# Nanobody replacements at the surface of an NlpC/P60 protein

Target, a bacterial NlpC/P60 family protein: MNHIRVRRRQVKNRFHFSFILLLACSACAIMTEPQARNVLRRQIVGLAQNLAGIPYVYGGSDIDGFDCSGLVFYVYDCFGIRLPRSAREQAQIKSAIKLKFAAPGDILVFKLKKIWHSAIYIGKNRFVHAPNAEGWVRFETLNEYWRSHLHTVVAVLPSGR

Starting binder, a nanobody (VHH): QVQLVESGGGLVQAGGSLRLSCAASRRTSNILNMAWFRQAPGKEREFVAKILWIEGATTYGDSVKGRFTISRDKGKNTVYLQMDSLKPEDTAVYYCAAFYVSDSSGYGGASEYWGQGTQVTVSS

Computed backbone of the complex, before any changes:
Amino acid sequence: MNHIRVRRRQVKNRFHFSFILLLACSACAIMTEPQARNVLRRQIVGLAQNLAGIPYVYGGSDIDGFDCSGLVFYVYDCFGIRLPRSAREQAQIKSAIKLKFAAPGDILVFKLKKIWHSAIYIGKNRFVHAPNAEGWVRFETLNEYWRSHLHTVVAVLPSGR
Amino acid sequence: QVQLVESGGGLVQAGGSLRLSCAASRRTSNILNMAWFRQAPGKEREFVAKILWIEGATTYGDSVKGRFTISRDKGKNTVYLQMDSLKPEDTAVYYCAAFYVSDSSGYGGASEYWGQGTQVTVSS
């Protein structure tokens, strides 16, 4: 994953060659629009989970370290979706939905007293985030504490099941 | 469940070297990455190094870059930390962590597991 990021332009060429092997499978089965949307969500969640353990760094938005919204920004940017950099701005994206409709890959934005905090929902009532200055990218259960601070669920990915 | 067993800690003089090992108790293709963290008395747990299990890509904390090397042996489900040019500031309990997906869907099944820790003491 990190090699793909560092070699973004070469990733395009390497994706082309790697996708020839995957496209051999995909060319035999043309994906419908819902199947393509499911693949994108799986890729976003997969990347977000694979970043677990990378340290929190205030202002960070790359594999050397992330802050909360920097993680969300980085993951989405890897798939060509440019989000606002701050968690507060991410909460203002005009695509809010109710929690019960959240799907894997959607963005959770919390308000923790005076701190805006964002995360990536990974399904099954869990999310991945870069929590604070002494932490690292980690998995969390969307428990009563986190739900009570949930401000917005942001759905910028195509609807898919 | 995954159990992680660290070994290789001990007492060493400044400038010396140690090699830590961490073996995962079960074979699994579900490992996403493995990492080392450390915690000195009275301080928060600090990231040391991480290795992506399949690709082998590594990431290091700033305080250990150039001195520590993480590696893995996928056949033994083992991660290593080679620690060179050790300083008294490296004194800590070193913890192994594994991050993995517990089911085939990949959704919501991601988990982190921690070892019991191994003490490293660097004397001046």

The site spans the target's helical Q49 to L51, the following loop from A52 to P55, and a neighbouring surface that includes I122, K124, R126, W136, R138 and F139. The binder meets it with its three CDR loops and several framework residues. Numbering is sequential along each chain and follows no antibody scheme.

All structures and binding changes here are computational predictions, not experimental observations. Each variant is compared with the parent sequence, meaning the best design up to that point.

## CDR2 beside the target's N50

What's the likely effect of L52->V?

Prediction: Likely a gain in binding, and V52 is carried forward. In the binder's CDR2, both leucine and valine only graze the target's N50. Elsewhere, the binder's K50 gains contact with the target's L51, while its A110 loses contact with Q49. The shorter, branched side chain may help the loop settle, though its own contacts do not explain the gain.

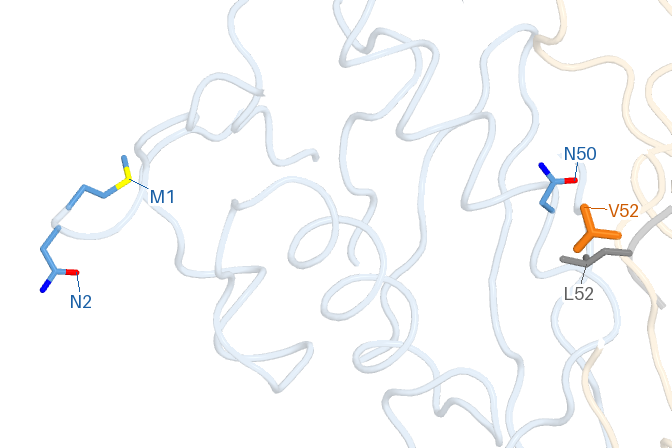
L52->V near the target's M1, N2 and N50, with the old side chain gray, the new one orange and target residues blue. These views use one predicted model apiece and draw its polar contacts as dashes; the text counts only contacts that most of the models share.

## CDR3 near the target's I122 and R126

Could you help me understand how Y107->G affects recognition of the target?

Prediction: Recognition suffers, so the parent sequence stays. The binder's Y107 rests against the target's R42, V45 and P104, whereas the glycine variant has no reliable modelled placement. Removing the ring and adding backbone freedom may together unsettle CDR3.

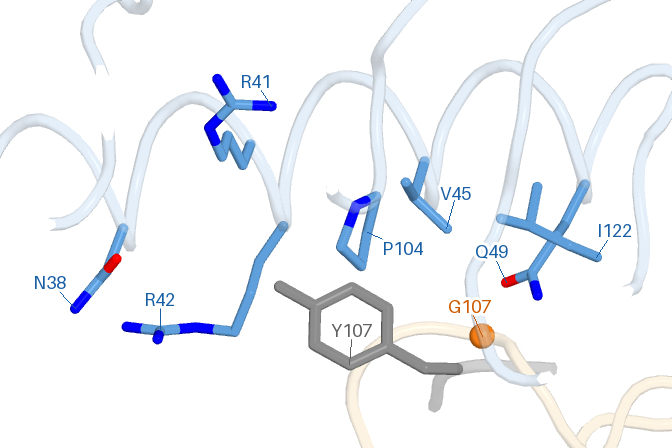
Y107->G, with target residues including R42, V45 and P104.

True or false: with S102->P + Y107->E, the binder no longer binds as well as the parent sequence.

Prediction: False; it binds better, and both replacements are kept. The binder's S102 has no consistent contact, but proline lies against the target's I122, R126 and F139. Glutamate at 107 gives up the tyrosine's contacts and only brushes R126, so that ring is dispensable in this setting. On the target's F139, the binder's S111 gains a contact and its F99 loses one, while its K50 loses contact with L51 and A52. The proline is a plausible contributor, but this variant cannot separate the two replacements.

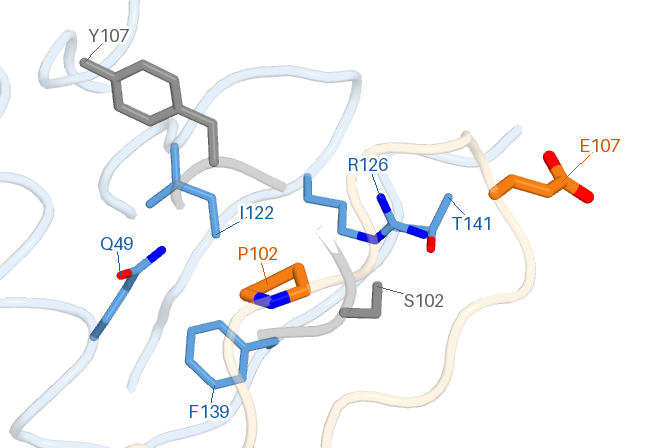
S102->P + Y107->E near the target's I122, R126 and F139, with the old binder laid onto the new pose.

## CDR1 and CDR2 along the target's Q49 to A52

Tell me whether L32->I compromises binding.

Prediction: It doesn't; it strengthens it, and I32 joins the parent sequence. Either side chain in the binder's CDR1 sits against the target's Q49 and F139, and the binder's V52 now rests more fully on N50. Isoleucine is just as nonpolar but branches closer to the backbone, which may give a better fit between the same neighbours.

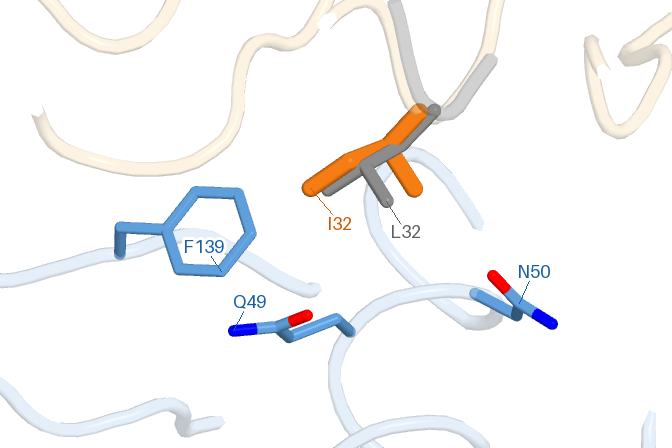
L32->I beside the target's Q49, N50 and F139.

Does V52->T + G108->Y weaken or strengthen binding?

Prediction: It weakens binding sharply, and neither replacement is kept. Threonine resembles valine in shape but swaps a methyl for a hydroxyl, and the binder's position 52 loses its steady contact with the target's N50. In CDR3, tyrosine at 108 skims the target's R126 just as glycine does. The added polarity or the loss of a flexible glycine could be responsible.

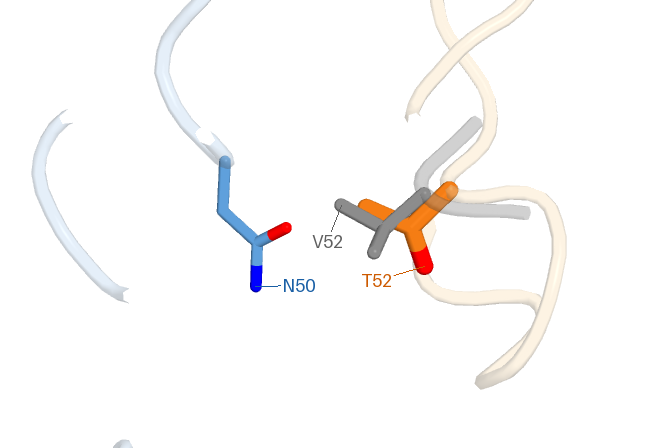
The V52->T replacement beside the target's N50.

How does the N33->W + E55->H variant compare with the parent sequence in affinity?

Prediction: It falls far short and is set aside. The binder's N33 hydrogen-bonds to the backbone of the target's N50 and A52, while its E55, in CDR2, lies at the fringe of N50. The variant's position on the target is uncertain. Tryptophan may be too bulky so near the target's backbone, although the histidine could also contribute.

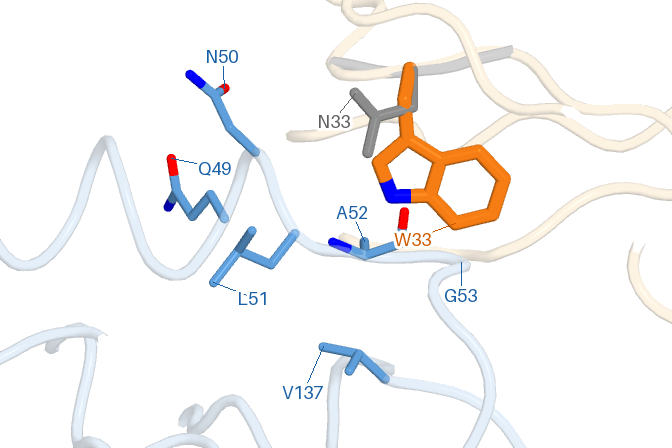
N33->W near the target's N50, L51 and A52, with the variant laid onto the earlier design's pose.

## CDR3 across the target's W136 to F139

What's the likely effect of P102->R + G109->L + S111->Y + E112->I?

Prediction: Likely a large loss in binding, leaving the parent sequence unchanged. In the parent, P102 lies against the target's I122, R126 and F139, G109 grazes R126, and S111 touches F139. Its E112 contacts and hydrogen-bonds to the target's W136 and forms a salt bridge with R138. The variant yields no dependable pose. Isoleucine cannot supply those polar bonds, and arginine brings positive charge near R126, but blame cannot be assigned among these replacements.

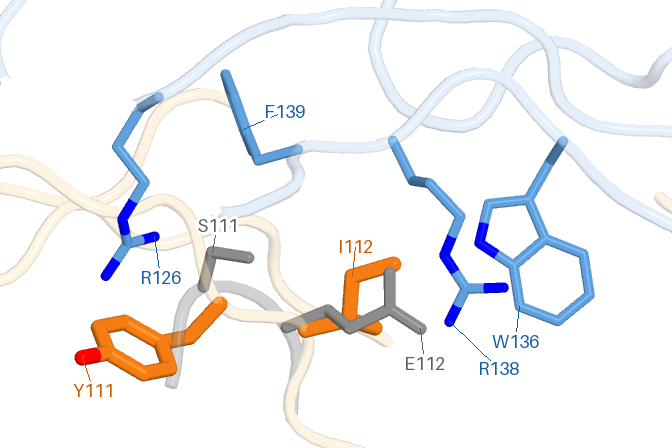
S111->Y + E112->I near the target's R126, W136, R138 and F139, with the variant laid onto the earlier design's pose.

I wonder what P102->A does to recognition of the target.

Prediction: Recognition suffers greatly, so proline stays. Alanine holds none of the proline's contacts with the target's I122, R126 and F139, and the binder's S104 also loses touch with K124. This single replacement shows that the position matters in the model. Proline probably both supplies a nonpolar surface and restricts the shape of CDR3.

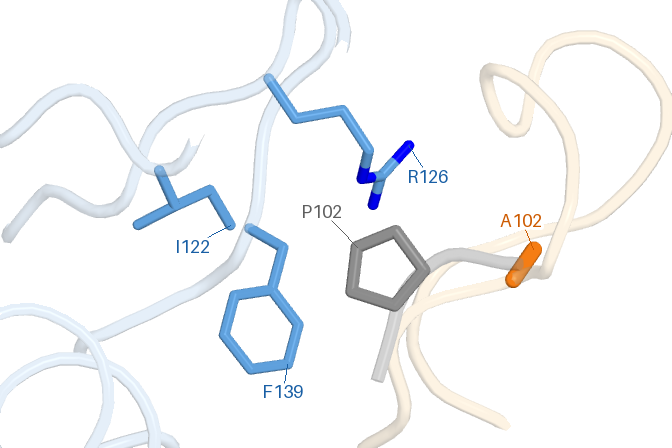
P102->A beside the target's I122, R126 and F139.

## CDR contacts around the target's N50 and F139

True or false: with E55->L + Y100->F, the binder no longer binds as well as the parent sequence.

Prediction: True; it binds far less well, and the pair is dropped. The binder's E55 makes only glancing contact with the target's N50, as does its Y100 with F139. With the charge and the hydroxyl removed, the model cannot place the binder with confidence. Such light contacts do not explain so large a loss.

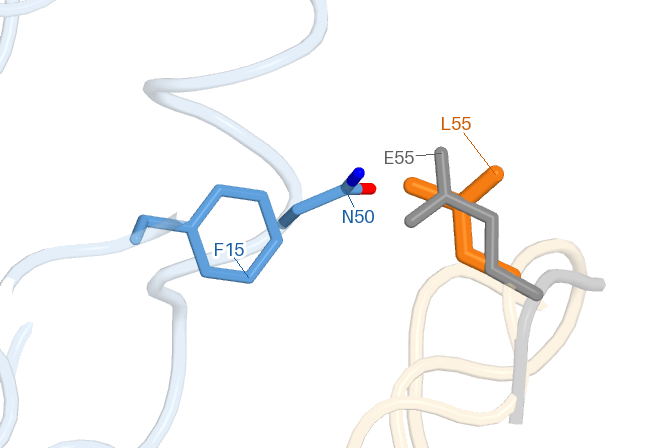
E55->L with the target's F15 and N50, the variant laid onto the earlier design's pose.

Tell me whether I32->L + N33->P + Y100->D + P102->D compromises binding.

Prediction: Yes, binding is compromised, and the parent sequence stands. The binder's position 32 loses its hold on the target's Q49 and F139. Proline at 33 touches N50 and A52 without asparagine's hydrogen bonds. Aspartate at 100 grazes F139 as tyrosine does, and aspartate at 102 retains only a faint contact with R126. The binder's F37 gains contact with the target's G53, while its S104 leaves K124. The loss fits the earlier single replacements favoring I32 and P102, without isolating either.

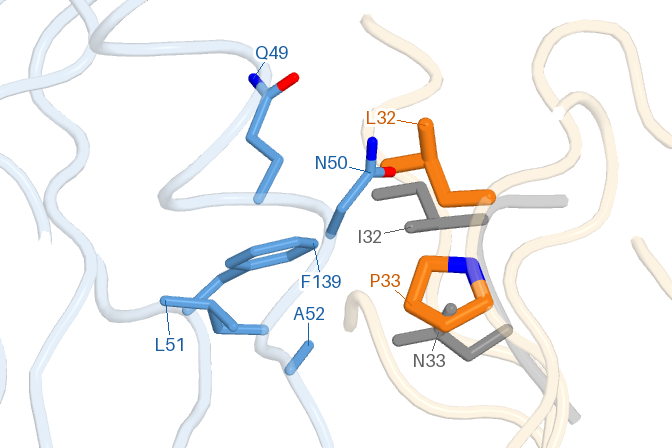
I32->L + N33->P near the target's Q49, N50, A52 and F139.

Does N33->T weaken or strengthen binding?

Prediction: It strengthens binding, and T33 is carried forward. The binder's threonine keeps a hydrogen bond to the backbone of the target's A52 and trades the one to N50 for close packing against that residue. A compact, branched side chain seems to suit this spot, where fit may count for more than an extra polar bond.

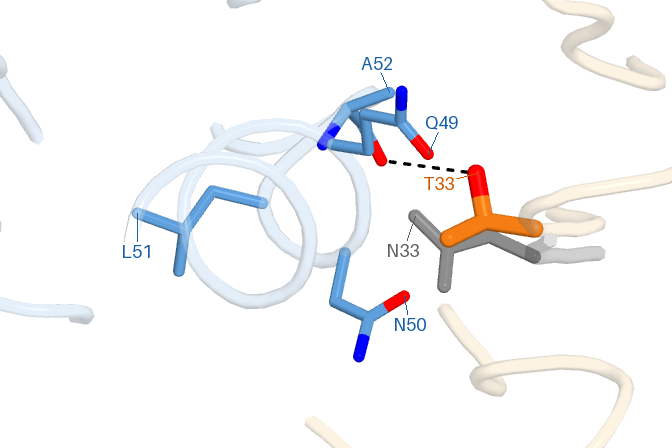
N33->T beside the target's Q49, N50, L51 and A52.

I would like to know how I32->L + T33->A + F99->S + E112->A compares with the parent sequence in affinity.

Prediction: It falls well below the parent and is discarded. In the parent, I32 meets the target's Q49 and F139, T33 meets N50 and A52, F99 covers A52, G53 and W136, and E112 bonds to W136 and R138. No trustworthy pose emerges for the variant. Stripping nonpolar surface and a salt bridge at once probably removes too much support, though the individual costs are unknown.

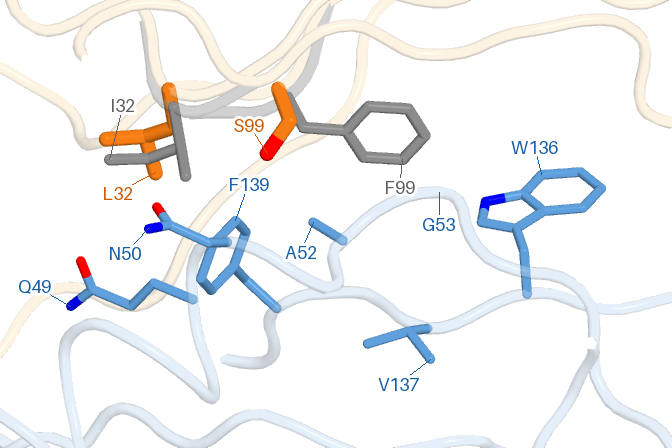
I32->L + F99->S near the target's Q49, A52, G53, W136 and F139, with the variant laid onto the earlier design's pose.

What's the likely effect of V52->A?

Prediction: Likely a steep loss in binding, so valine remains. The binder's alanine still rests on the target's N50, although its K50 loses contact with G53. That small change hardly accounts for the outcome. Since valine also outperforms leucine, its particular size and branching may support CDR2 and the neighbouring K50.

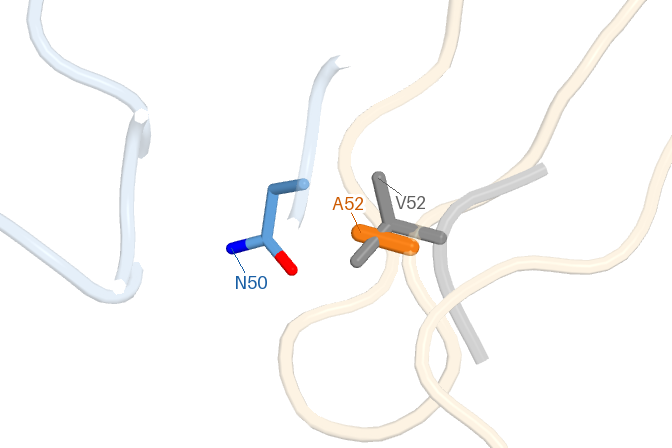
V52->A beside the target's N50.

## CDR3 beside the target's K124 and R126

Could you explain how S104->E affects recognition of the target?

Prediction: Recognition looks essentially the same, and the parent sequence keeps serine. The binder's S104 touches the target's K124, but glutamate finds no lasting partner despite its complementary charge. This contact appears to contribute little.

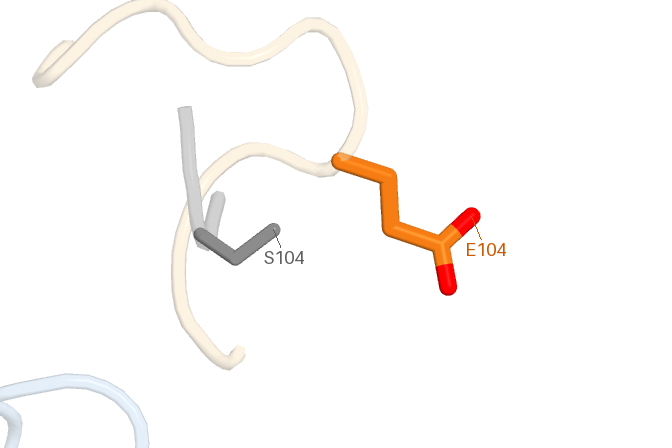
S104->E, with the old binder laid onto the new pose and no target residue close enough to be drawn.

True or false: with P102->I, the binder no longer binds as well as the parent sequence.

Prediction: True; it binds much less well, and proline is retained. In the current parent, P102 makes a backbone hydrogen bond to the target's R126 and packs against R126 and F139. Isoleucine keeps the bond but loses the packing, even as the binder's K50 gains contact with the target's L51 and A52. With alanine also faring poorly, proline's ring seems to matter more than nonpolar character alone.

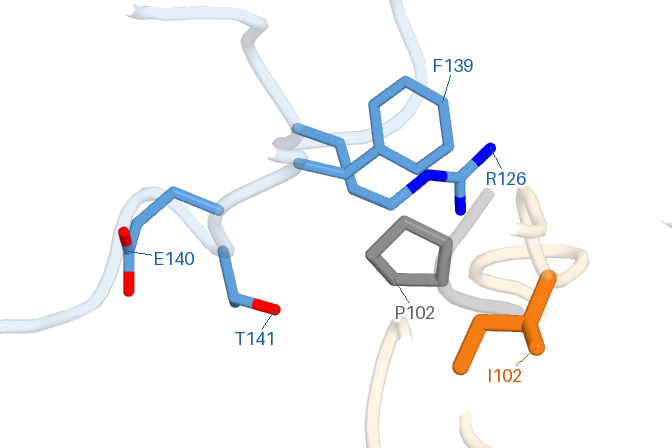
P102->I near the target's R126, F139, E140 and T141.

Tell me whether T33->V + Y100->L + V101->I + S105->E compromises binding.

Prediction: It doesn't; binding improves, and all four replacements are kept. The binder's V33 lies against the target's N50 and A52 without threonine's hydrogen bond. L100 grazes F139 as tyrosine does, and I101 keeps valine's contacts with Q49 and F139 but not R126. E105 just reaches K124, where serine has no steady contact.

The binder's K50 gains contact with the target's L51 and A52, while P102 loses its hydrogen bond to R126 and its contact with F139. A better nonpolar fit may outweigh the lost bonds, but no single replacement can take the credit.

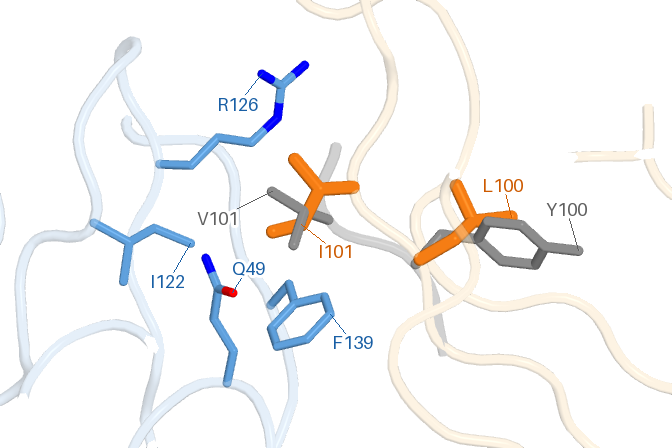
Y100->L + V101->I near the target's Q49, I122, R126 and F139.

Does E55->S + P102->R weaken or strengthen binding?

Prediction: It weakens binding severely, and the parent sequence is unchanged. The binder's E55 skirts the target's N50 and its P102 rests on R126, whereas the variant cannot be placed reliably. Losing the proline and putting arginine beside arginine is a plausible cause, though the serine may share responsibility.

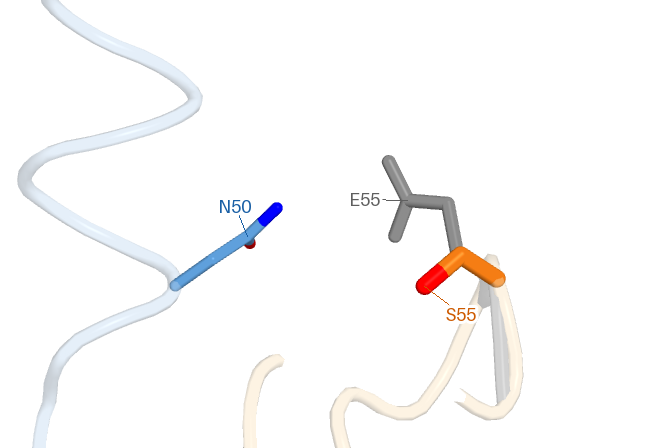
E55->S beside the target's N50, with the variant laid onto the earlier design's pose.

## The whole interface

The best design overall carries L32->I + N33->V + L52->V + Y100->L + V101->I + S102->P + S105->E + Y107->E. It is predicted to bind far better than the starting nanobody, with a confidently modelled interface.

Its sequence: QVQLVESGGGLVQAGGSLRLSCAASRRTSNIIVMAWFRQAPGKEREFVAKIVWIEGATTYGDSVKGRFTISRDKGKNTVYLQMDSLKPEDTAVYYCAAFLIPDSEGEGGASEYWGQGTQVTVSS

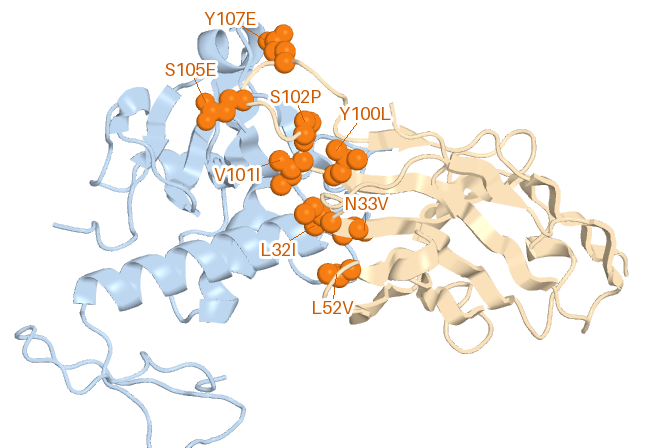
The whole final complex, with the target pale blue, the binder pale orange and side chains that differ from the start as orange spheres.

What does this target want from a binder?

The predictions favor compact, branched, nonpolar side chains along the target's Q49 to A52 and F139: isoleucine at binder position 32, valine at 52, and, as part of a combined change, valine at 33 and isoleucine at 101. Threonine also suits 33. In CDR3 they favor proline at 102, against the target's R126.

The best model also has the binder's F37, F47, F99 and W114 covering the target's A52 to P55 loop and W136. Its K50 hydrogen-bonds to the backbone of the target's N50, S111 to the backbone of F139, and E112 to W136. Salt bridges join the binder's E112 to R138 and its K65 to D64. None of these binder residues is tested alone.

The predictions argue against alanine or isoleucine at 102, alanine at 52 and glycine at 107. Tryptophan at 33, arginine at 102, and replacements of E55, F99 or E112 appear only in combinations with large predicted losses, so they call for caution although their separate effects are unresolved.